# Tuning a minibinder against an Armatimonas regulator

The surface this binder covers at the outset combines a hydrophobic patch with flanking charged side chains. It belongs to a putative transcriptional regulator from Armatimonas, shown here as what may be a single domain. All structures and binding effects in this document are computed, not measured.

Target: MQSTEKLSRRERQFMDIIWERGQASVAEVLEALPDPPGYNTVRALLGVLERKGHLTHTEEDGRYVYLPVAPAHAVAKTALERVVTTFFGGSIERTVMTLLQSRERHLSDDELTRLSALIAEAKESEKAP

Starting binder: SDDVDDVPIDDANLAFAREQYGEAAEVEDEEDRIADRYIAEMKRLQAAGDEEAFRRVLLELLGIIADYNAGYKAFERRFERELLARLRARKAQ

Structure prediction before any mutation:
Amino acid sequence: MQSTEKLSRRERQFMDIIWERGQASVAEVLEALPDPPGYNTVRALLGVLERKGHLTHTEEDGRYVYLPVAPAHAVAKTALERVVTTFFGGSIERTVMTLLQSRERHLSDDELTRLSALIAEAKESEKAP
Amino acid sequence: SDDVDDVPIDDANLAFAREQYGEAAEVEDEEDRIADRYIAEMKRLQAAGDEEAFRRVLLELLGIIADYNAGYKAFERRFERELLARLRARKAQ
Repeated sequence: MQSTEKLSRRERQFMDIIWERGQASVAEVLEALPDPPGYNTVRALLGVLERKGHLTHTEEDGRYVYLPVAPAHAVAKTALERVVTTFFGGSIERTVMTLLQSRERHLSDDELTRLSALIAEAKESEKAP
Repeated sequence: SDDVDDVPIDDANLAFAREQYGEAAEVEDEEDRIADRYIAEMKRLQAAGDEEAFRRVLLELLGIIADYNAGYKAFERRFERELLARLRARKAQ
């Protein structure tokens, strides 16, 4: 799960370098920094960014090459979970059934499409720990 | 601030990266505040026994959440497309 913490100034430098180049090894990040710390410090901080979910890596010629990961959108999962938990005992089925039981109006095609997309997103979130 | 060597032709790429890593939490905070307001109204309507109003507010909130999710999915596709473009440009050099 990707961290939602704000990036430090140094972490932003690393992410900007890697994003601008598409990918970068530890050595390439070190070369691009205006005030580089040591090689091992750069390697450690890139490892922290990967553990936080902001980077992933591949191996090329025995070296790690880092790539950026798109920021995760966690709040929609949280907001939906809050609604379902607060009012429906954690049951998405009961939530949907409540909407379908309205006597004043039926859901439009657009509303059904948006609801279906939201349910699909919730199922994907349940597969992740 | 002196950013003479940091006045790049592609400022939009730097702003994009900063936006994605620096502003994501702010968008999520606003989404939480909206959810808080709607949940509070839903609690009030549930306590008042106004079931049809509760369903309307619920549907409206779920629509807002779905719209935020759709916007983020569009961002993810754009992110991947732009990253691939950078990787292709790197290999062409």

The 93-residue binder uses two helices to cover the target's Val83, Phe87, Phe88 and Leu99, and forms salt bridges with the target's Arg82, Arg114 and Glu121. Each step mutates the binder and is compared with the baseline, the best design so far.

## Step 1: L14V, E31D, E76D

Do these mutations compromise binding relative to the starting design?

Prediction: Yes, they compromise it. The binder sits differently. Its Val14 meets the target's Val48, its shortened Asp31 loses a hydrogen bond to the target's His73, and its Asp76 has no lasting partner. No single mutation can be blamed.

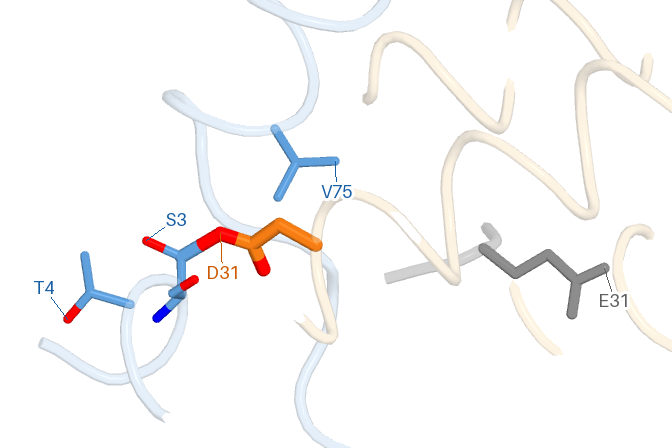
E31D near target Ser3, Thr4 and Val75, with the old binder overlaid on the new pose; close-ups show old side chains gray, new ones orange and target residues blue. Throughout, dashed lines are the polar contacts of just the one model drawn; the discussion ignores those that don't recur across predictions.

## Step 2: I39W

Could you tell me whether I39W improves affinity?

Prediction: No, affinity drops sharply. In the binder's first helix, Ile39 nestles against the target's Arg82, Val83 and Phe87. The variant cannot be placed reliably, suggesting that tryptophan is too bulky here.

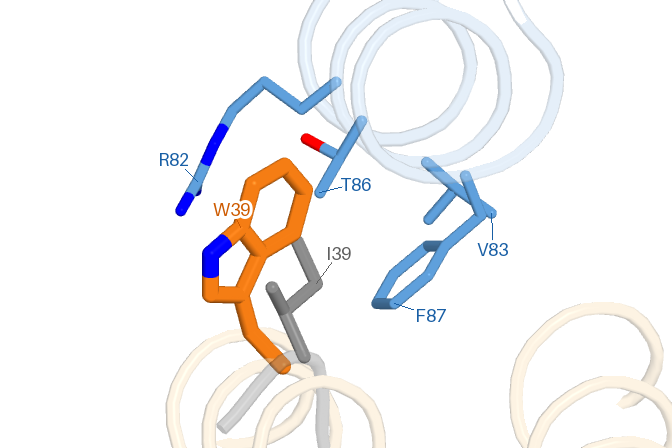
I39W overlaid on the earlier pose, with target Arg82, Val83, Thr86 and Phe87.

## Step 3: D29A

How does D29A look for binding?

Prediction: Very promising, with binding greatly improved. The binder's Asp29, in the first helix, has no regular partner, and alanine only grazes the target's Lys6. Yet the binder repositions. Its Phe16 leaves the target's Trp19, while Asp5 in its N-terminal loop gains contact with the target's Tyr39 and hydrogen bonds to Asn40 and Arg43. Removing a charge and adding a helix-friendly residue may favor this arrangement. D29A enters the baseline.

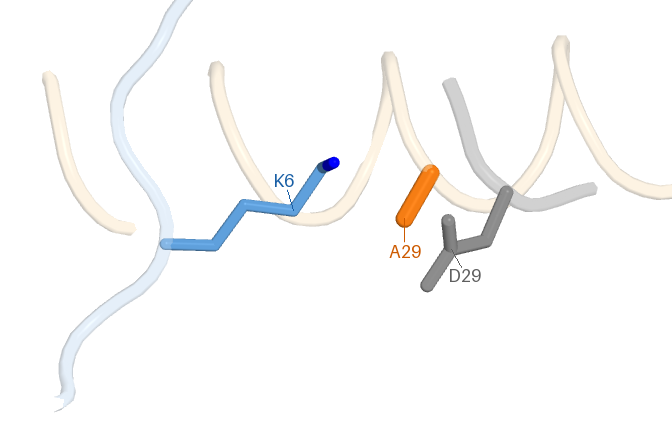
D29A beside target Lys6.

## Step 4: D10N, Y21W, E80D

Does this trio weaken binding?

Prediction: Yes, severely. The binder's residue 21 trades the target's Arg10 and Leu45 for a patch around Trp19 and Pro71. Binder residue 80 and the Asp5 loop both lose their hold, while residue 10 has no partner in either form.

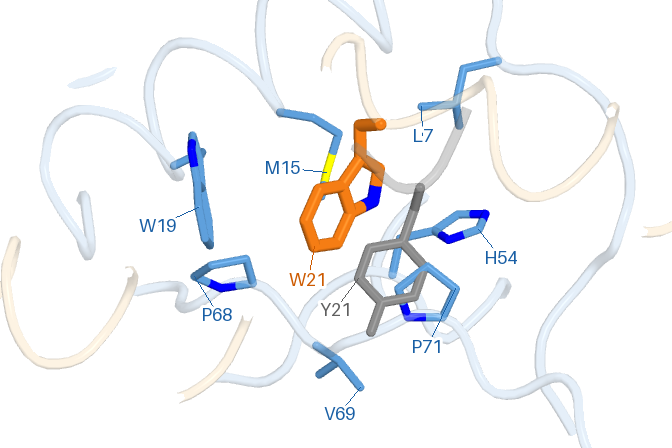
Y21W with the old binder overlaid on the new pose, near target Leu7, Met15, Trp19, Pro68 and Pro71.

## Step 5: I39L, R56N, F79W

Would you tell me whether these mutations raise affinity?

Prediction: No, it falls steeply. The binder's Leu39 keeps isoleucine's partners, and its Asn56 hydrogen-bonds to the target's Arg105. However, binder residue 79 leaves the target's Thr41 for the Trp19 patch, and the Asp5 contacts vanish. The larger ring may encourage that move, but it is not tested alone.

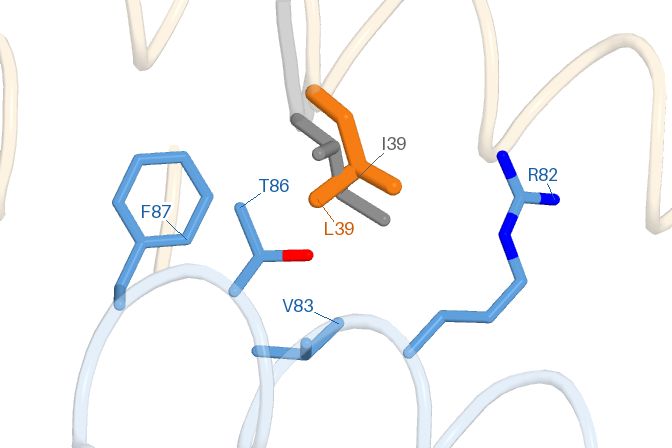
I39L with target Arg82, Val83, Thr86 and Phe87.

## Step 6: E80D

How does E80D fare by itself?

Prediction: Very poorly; binding deteriorates greatly. Glu80, in the binder's second helix, touches the target's Pro37 and Thr41 and hydrogen-bonds to the Gly38 backbone. Aspartate keeps none of this, and the binder shifts, releasing Asp5. In this background, the shorter acid seems unable to hold the arrangement.

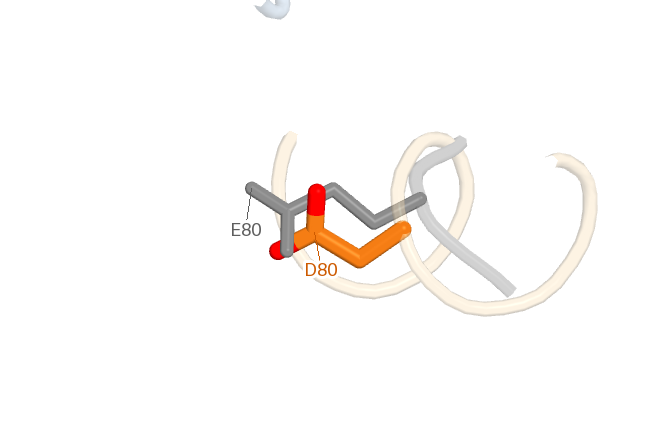
E80D with the old binder overlaid on the new pose and no target residue close enough to draw.

## Step 7: L14M, L59I, E76I

Do these mutations compromise binding?

Prediction: Yes, badly. No dependable complex emerges. In the baseline, binder Leu14 touches target Gly47 and Arg51, binder Leu59 lies against target Leu99, Leu107 and Glu111, and binder Glu76 pairs with target Arg10. Isoleucine cannot form that salt bridge, though any of the mutations could contribute.

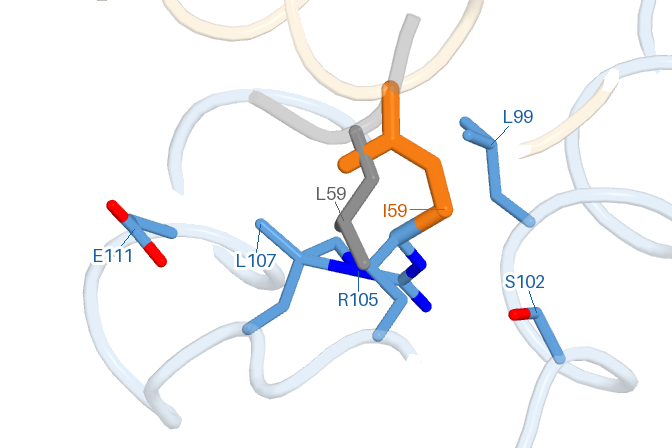
L59I with target Leu99, Ser102, Arg105, Leu107 and Glu111.

## Step 8: R18M, I64E, N69W

Can you say whether this combination improves affinity?

Prediction: No, affinity drops a long way, and the binder's placement is uncertain. Methionine cannot reproduce binder Arg18's salt bridge to target Glu5, and tryptophan replaces binder Asn69, a compact hydrogen-bond partner for target Glu121. Either could matter, as could the new charge at binder position 64, previously just brushing target Arg114.

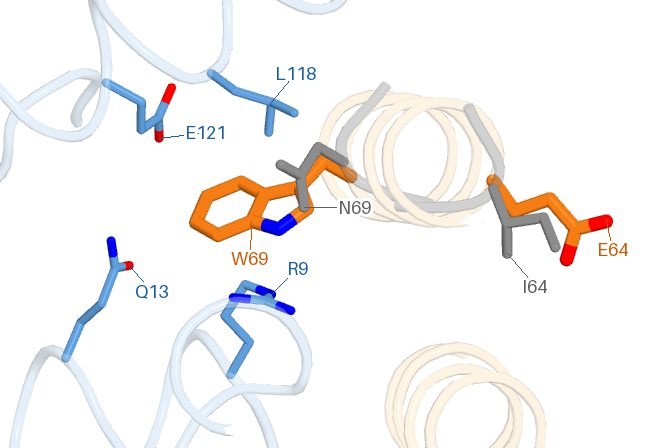
N69W and I64E with target Arg9, Gln13, Leu118 and Glu121.

## Step 9: D10N

How does D10N look on its own?

Prediction: Very poor; binding is much weaker. Neither side chain at this binder loop position keeps in touch with the target, yet the Asp5 contacts disappear and the binder's Phe16 returns to the target's Trp19. Direct contacts do not explain this; aspartate may help shape the loop or cap the first helix.

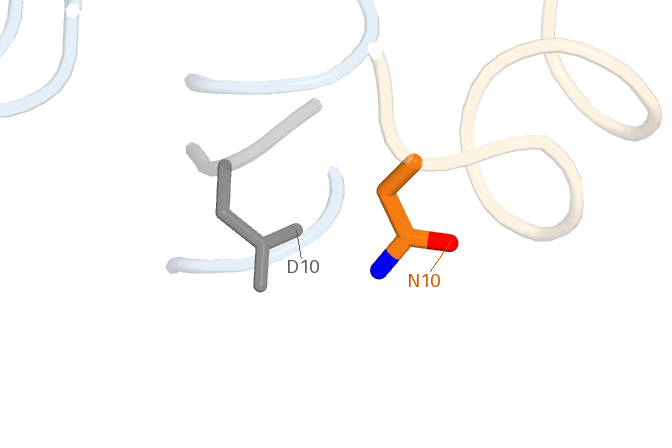
D10N with the old binder overlaid on the new pose and no target residue close enough to draw.

## Step 10: D5S, R18F, M42Y

Is binding compromised by these mutations?

Prediction: Yes, heavily. The binder's Ser5 retains none of aspartate's interactions, and its Phe18 gives up the target's Glu5, Val48 and Lys52. Binder Tyr42 still touches target Phe87, as methionine does. The lost polar anchors are plausible causes, though neither is isolated.

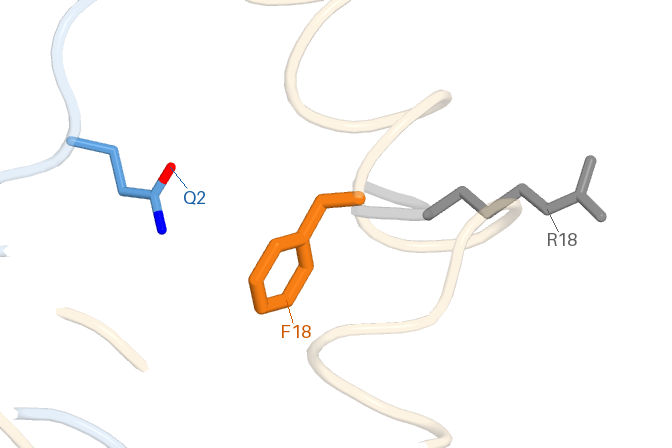
R18F near target Gln2, with the old binder overlaid on the new pose.

## Step 11: D11E, R55I, E76V

Could you tell me whether affinity rises with this set?

Prediction: No, it plunges, and no trustworthy pose is found. Isoleucine cannot supply binder Arg55's hydrogen bonds to target Gln101 and the Thr98 backbone. Valine removes binder Glu76's charge pairing with target Arg10, and D11E lengthens the acid facing target Arg51. Their separate effects are unknown.

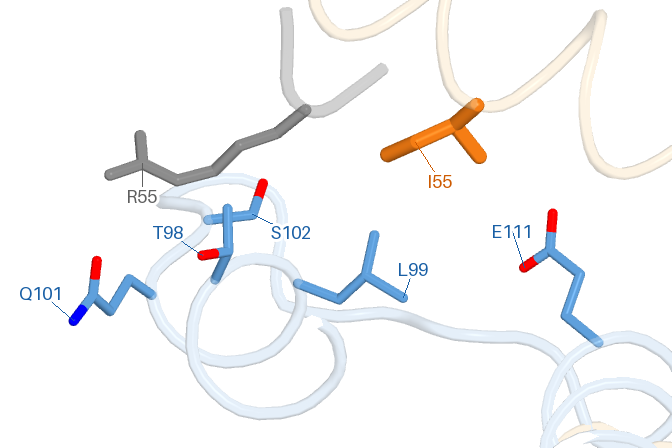
R55I overlaid on the earlier pose, with target Thr98, Leu99, Gln101, Ser102 and Glu111.

## Step 12: E80K

How does E80K look for binding?

Prediction: Very poor; binding deteriorates markedly. Lysine loses binder Glu80's contacts with target Pro37, Gly38 and Thr41, and the Asp5 loop lets go as the binder moves. This site probably wants a hydrogen-bond acceptor, which lysine's side chain is not.

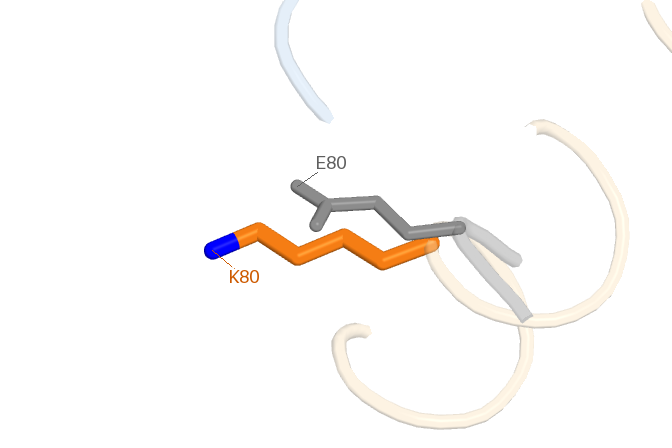
E80K with the old binder overlaid on the new pose and no target residue close enough to draw.

## Step 13: Y21W, E80D, L84K

Do these mutations compromise binding relative to the baseline?

Prediction: No, they are an improvement. The binder's Trp21 keeps tyrosine's partners, target Arg10 and Leu45, offering them a broader ring. Binder Asp80 now hydrogen-bonds to target Thr41, while Lys84, like leucine, only skims target Asn40. Binder Asn69 also gains a hydrogen bond to target Arg9.

E80D is harmful alone, so its effect evidently depends on its companions, though neither can be singled out. All three mutations join D29A in the baseline.

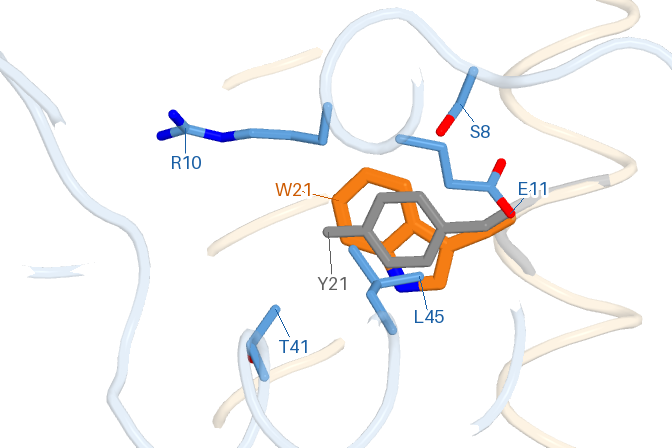
Y21W with target Ser8, Arg10, Glu11, Thr41 and Leu45.

## Step 14: E31K, D36L, I65V

Would you tell me whether these mutations strengthen binding?

Prediction: No, it weakens drastically. Binder residues 31 and 36 lose salt bridges to the target's Arg9 and Arg82, respectively, and the smaller Val65 exchanges target Ala79 and Leu80 for Leu118. Stripping acids from a helix that faces arginines is a likely contributor.

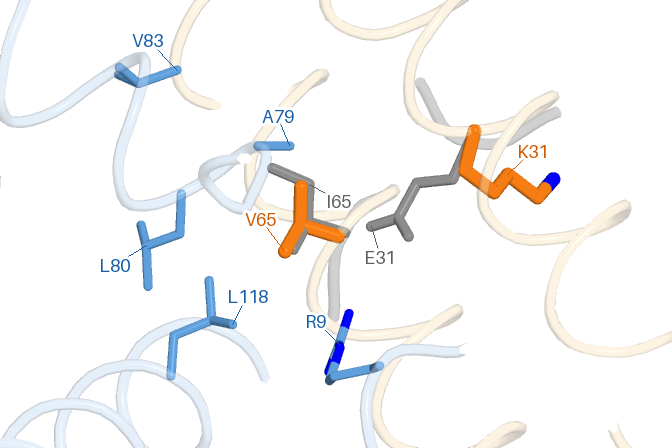
I65V and E31K with target Arg9, Ala79, Leu80, Val83 and Leu118.

## Step 15: E76M

How does E76M look?

Prediction: Very poor, with a large loss of binding. In the binder's second helix, methionine preserves Glu76's contact with target Pro37 but not its salt bridge to target Arg10. Binder Glu28 also loses its bridges to target Arg9 and Arg12. Nonpolar contact appears to be no substitute for charge here.

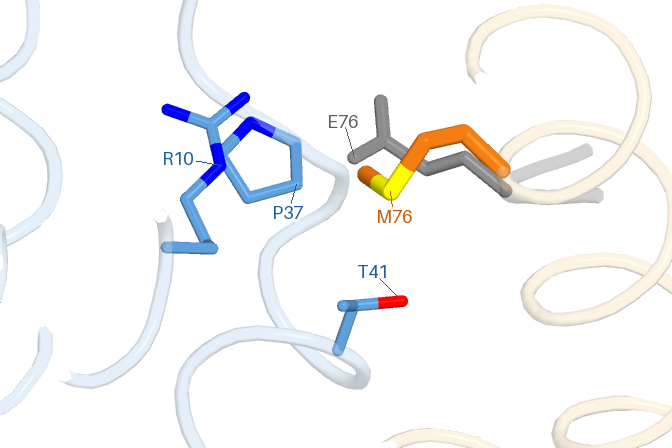
E76M with target Arg10, Pro37 and Thr41.

## Step 16: I64V, A66G, L83I

Does this set compromise binding?

Prediction: Yes, binding declines. Binder Ala66 rests against target Arg114 and Leu118, whereas glycine only grazes Leu118 and may loosen the helix. Binder Val64 loses a marginal touch on target Arg114, and binder Ile83 keeps leucine's contact with target Asn40. A66G is a plausible but unisolated cause.

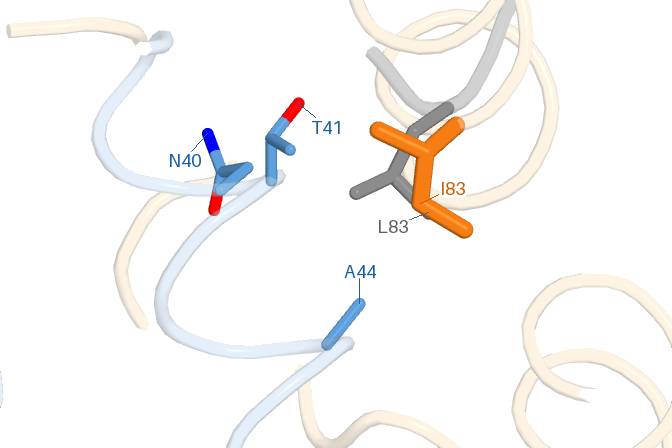
L83I with target Asn40, Thr41 and Ala44.

## Step 17: E76Y

Can you tell me whether E76Y improves affinity?

Prediction: No, affinity drops. Tyrosine only brushes the target's Arg10, without binder Glu76's salt bridge or contact with target Pro37. The penalty is milder than with methionine, for reasons the contacts leave unclear, but both results suggest that the negative charge matters.

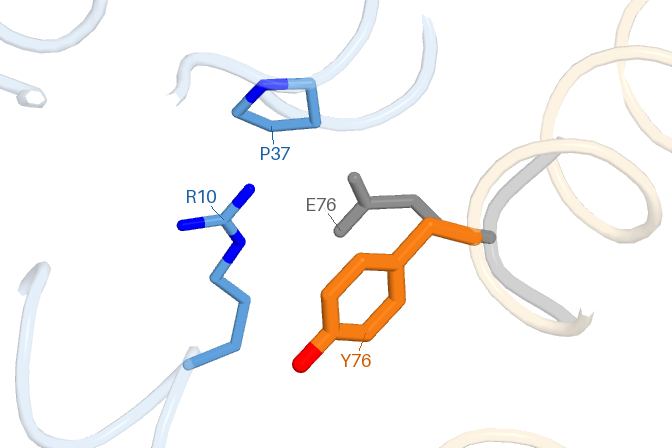
E76Y with target Arg10 and Pro37.

## Step 18: L14F, I39A, N69R

How do these mutations look for binding?

Prediction: Poor; binding deteriorates. Binder Phe14 extends beyond target Gly47 to Ala44 and Arg51, but binder Ala39 loses target Arg82 and Val83, keeping only Phe87. Binder Arg69 forms a salt bridge with target Glu121 while giving up the hydrogen bond to Arg9. The losses seem to outweigh the gains.

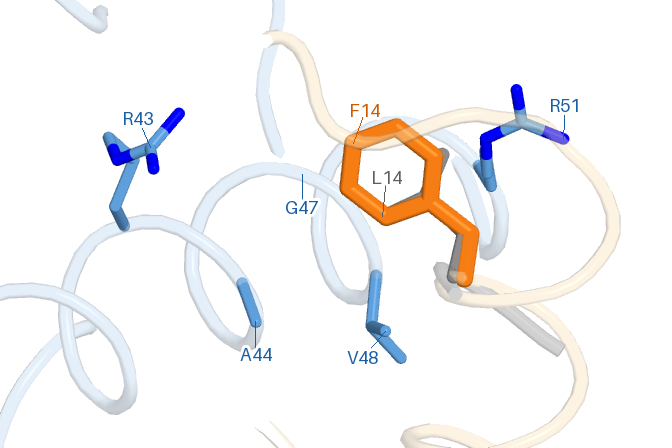
L14F with target Arg43, Ala44, Gly47, Val48 and Arg51.

## Step 19: D11N

Does D11N compromise binding?

Prediction: Yes, it does. At the start of the binder's first helix, Asp11's salt bridge to target Arg51 becomes a neutral hydrogen bond. Binder Glu28 also loses its bridges to target Arg9 and Arg12. The shape is nearly unchanged, so charge is the likely difference.

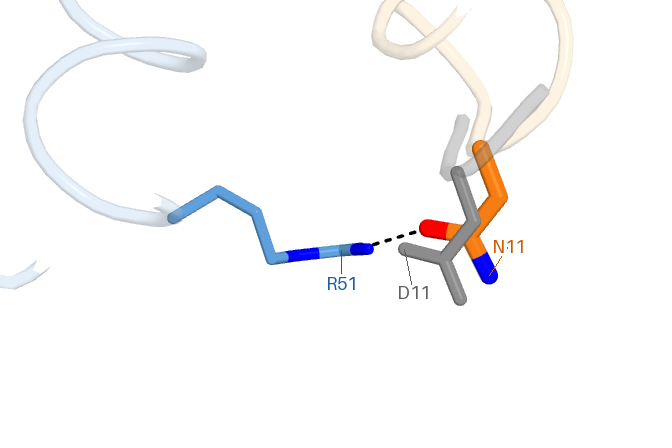
D11N beside target Arg51.

## The resulting design

The best design overall comes from step 13 and carries Y21W, D29A, E80D and L84K. Its interface is modelled with confidence, and it is predicted to bind far better than the starting design.

Final binder: SDDVDDVPIDDANLAFAREQWGEAAEVEAEEDRIADRYIAEMKRLQAAGDEEAFRRVLLELLGIIADYNAGYKAFERRFDRELKARLRARKAQ

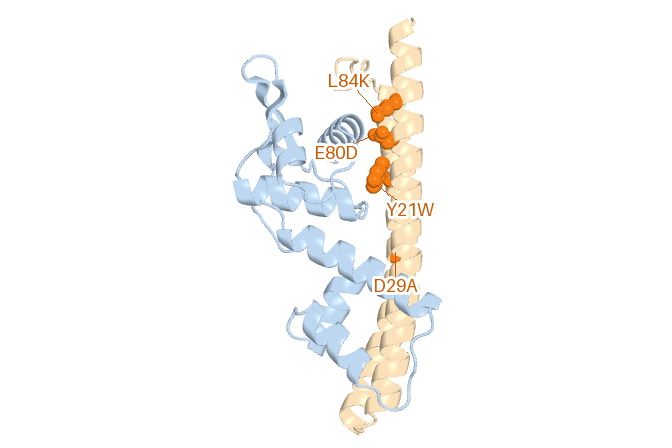
The whole final complex, with the target pale blue, the binder pale orange and side chains that differ from the start as orange spheres.

## What does this target want from a binder?

The predictions favor a hydrophobic center ringed by matched charges. Binder Ile39, Met42, Phe54, Leu58, Leu59 and Leu61 cover the target's Val83, Phe87, Phe88 and Leu99. Position 39 appears to suit a medium-sized aliphatic side chain, and position 21 an aromatic ring against target Arg10 and Leu45.

The target's arginines call for acids. The best support is for binder Glu76 opposite Arg10 and binder Asp11 opposite Arg51, both tested by single mutations. The model also places binder Glu28 and Glu31 at target Arg9, Asp32 and Asp36 at target Arg82, and Asp67 at target Arg114. Binder Arg18 and Lys73 complement target Glu5 and Glu121, while binder Arg55 donates a hydrogen bond to the target's Thr98 backbone.

The favored arrangement holds the binder's Asp5 loop against target Tyr39, Asn40 and Arg43. It appears to rely on binder Ala29 and Asp10, despite their scant direct contact, and on an acid at position 80, whose preferred length depends on the other mutations present.

The predictions argue against tryptophan at binder position 39, lysine at 80, and neutral replacements for the acids at 10, 11 and 76.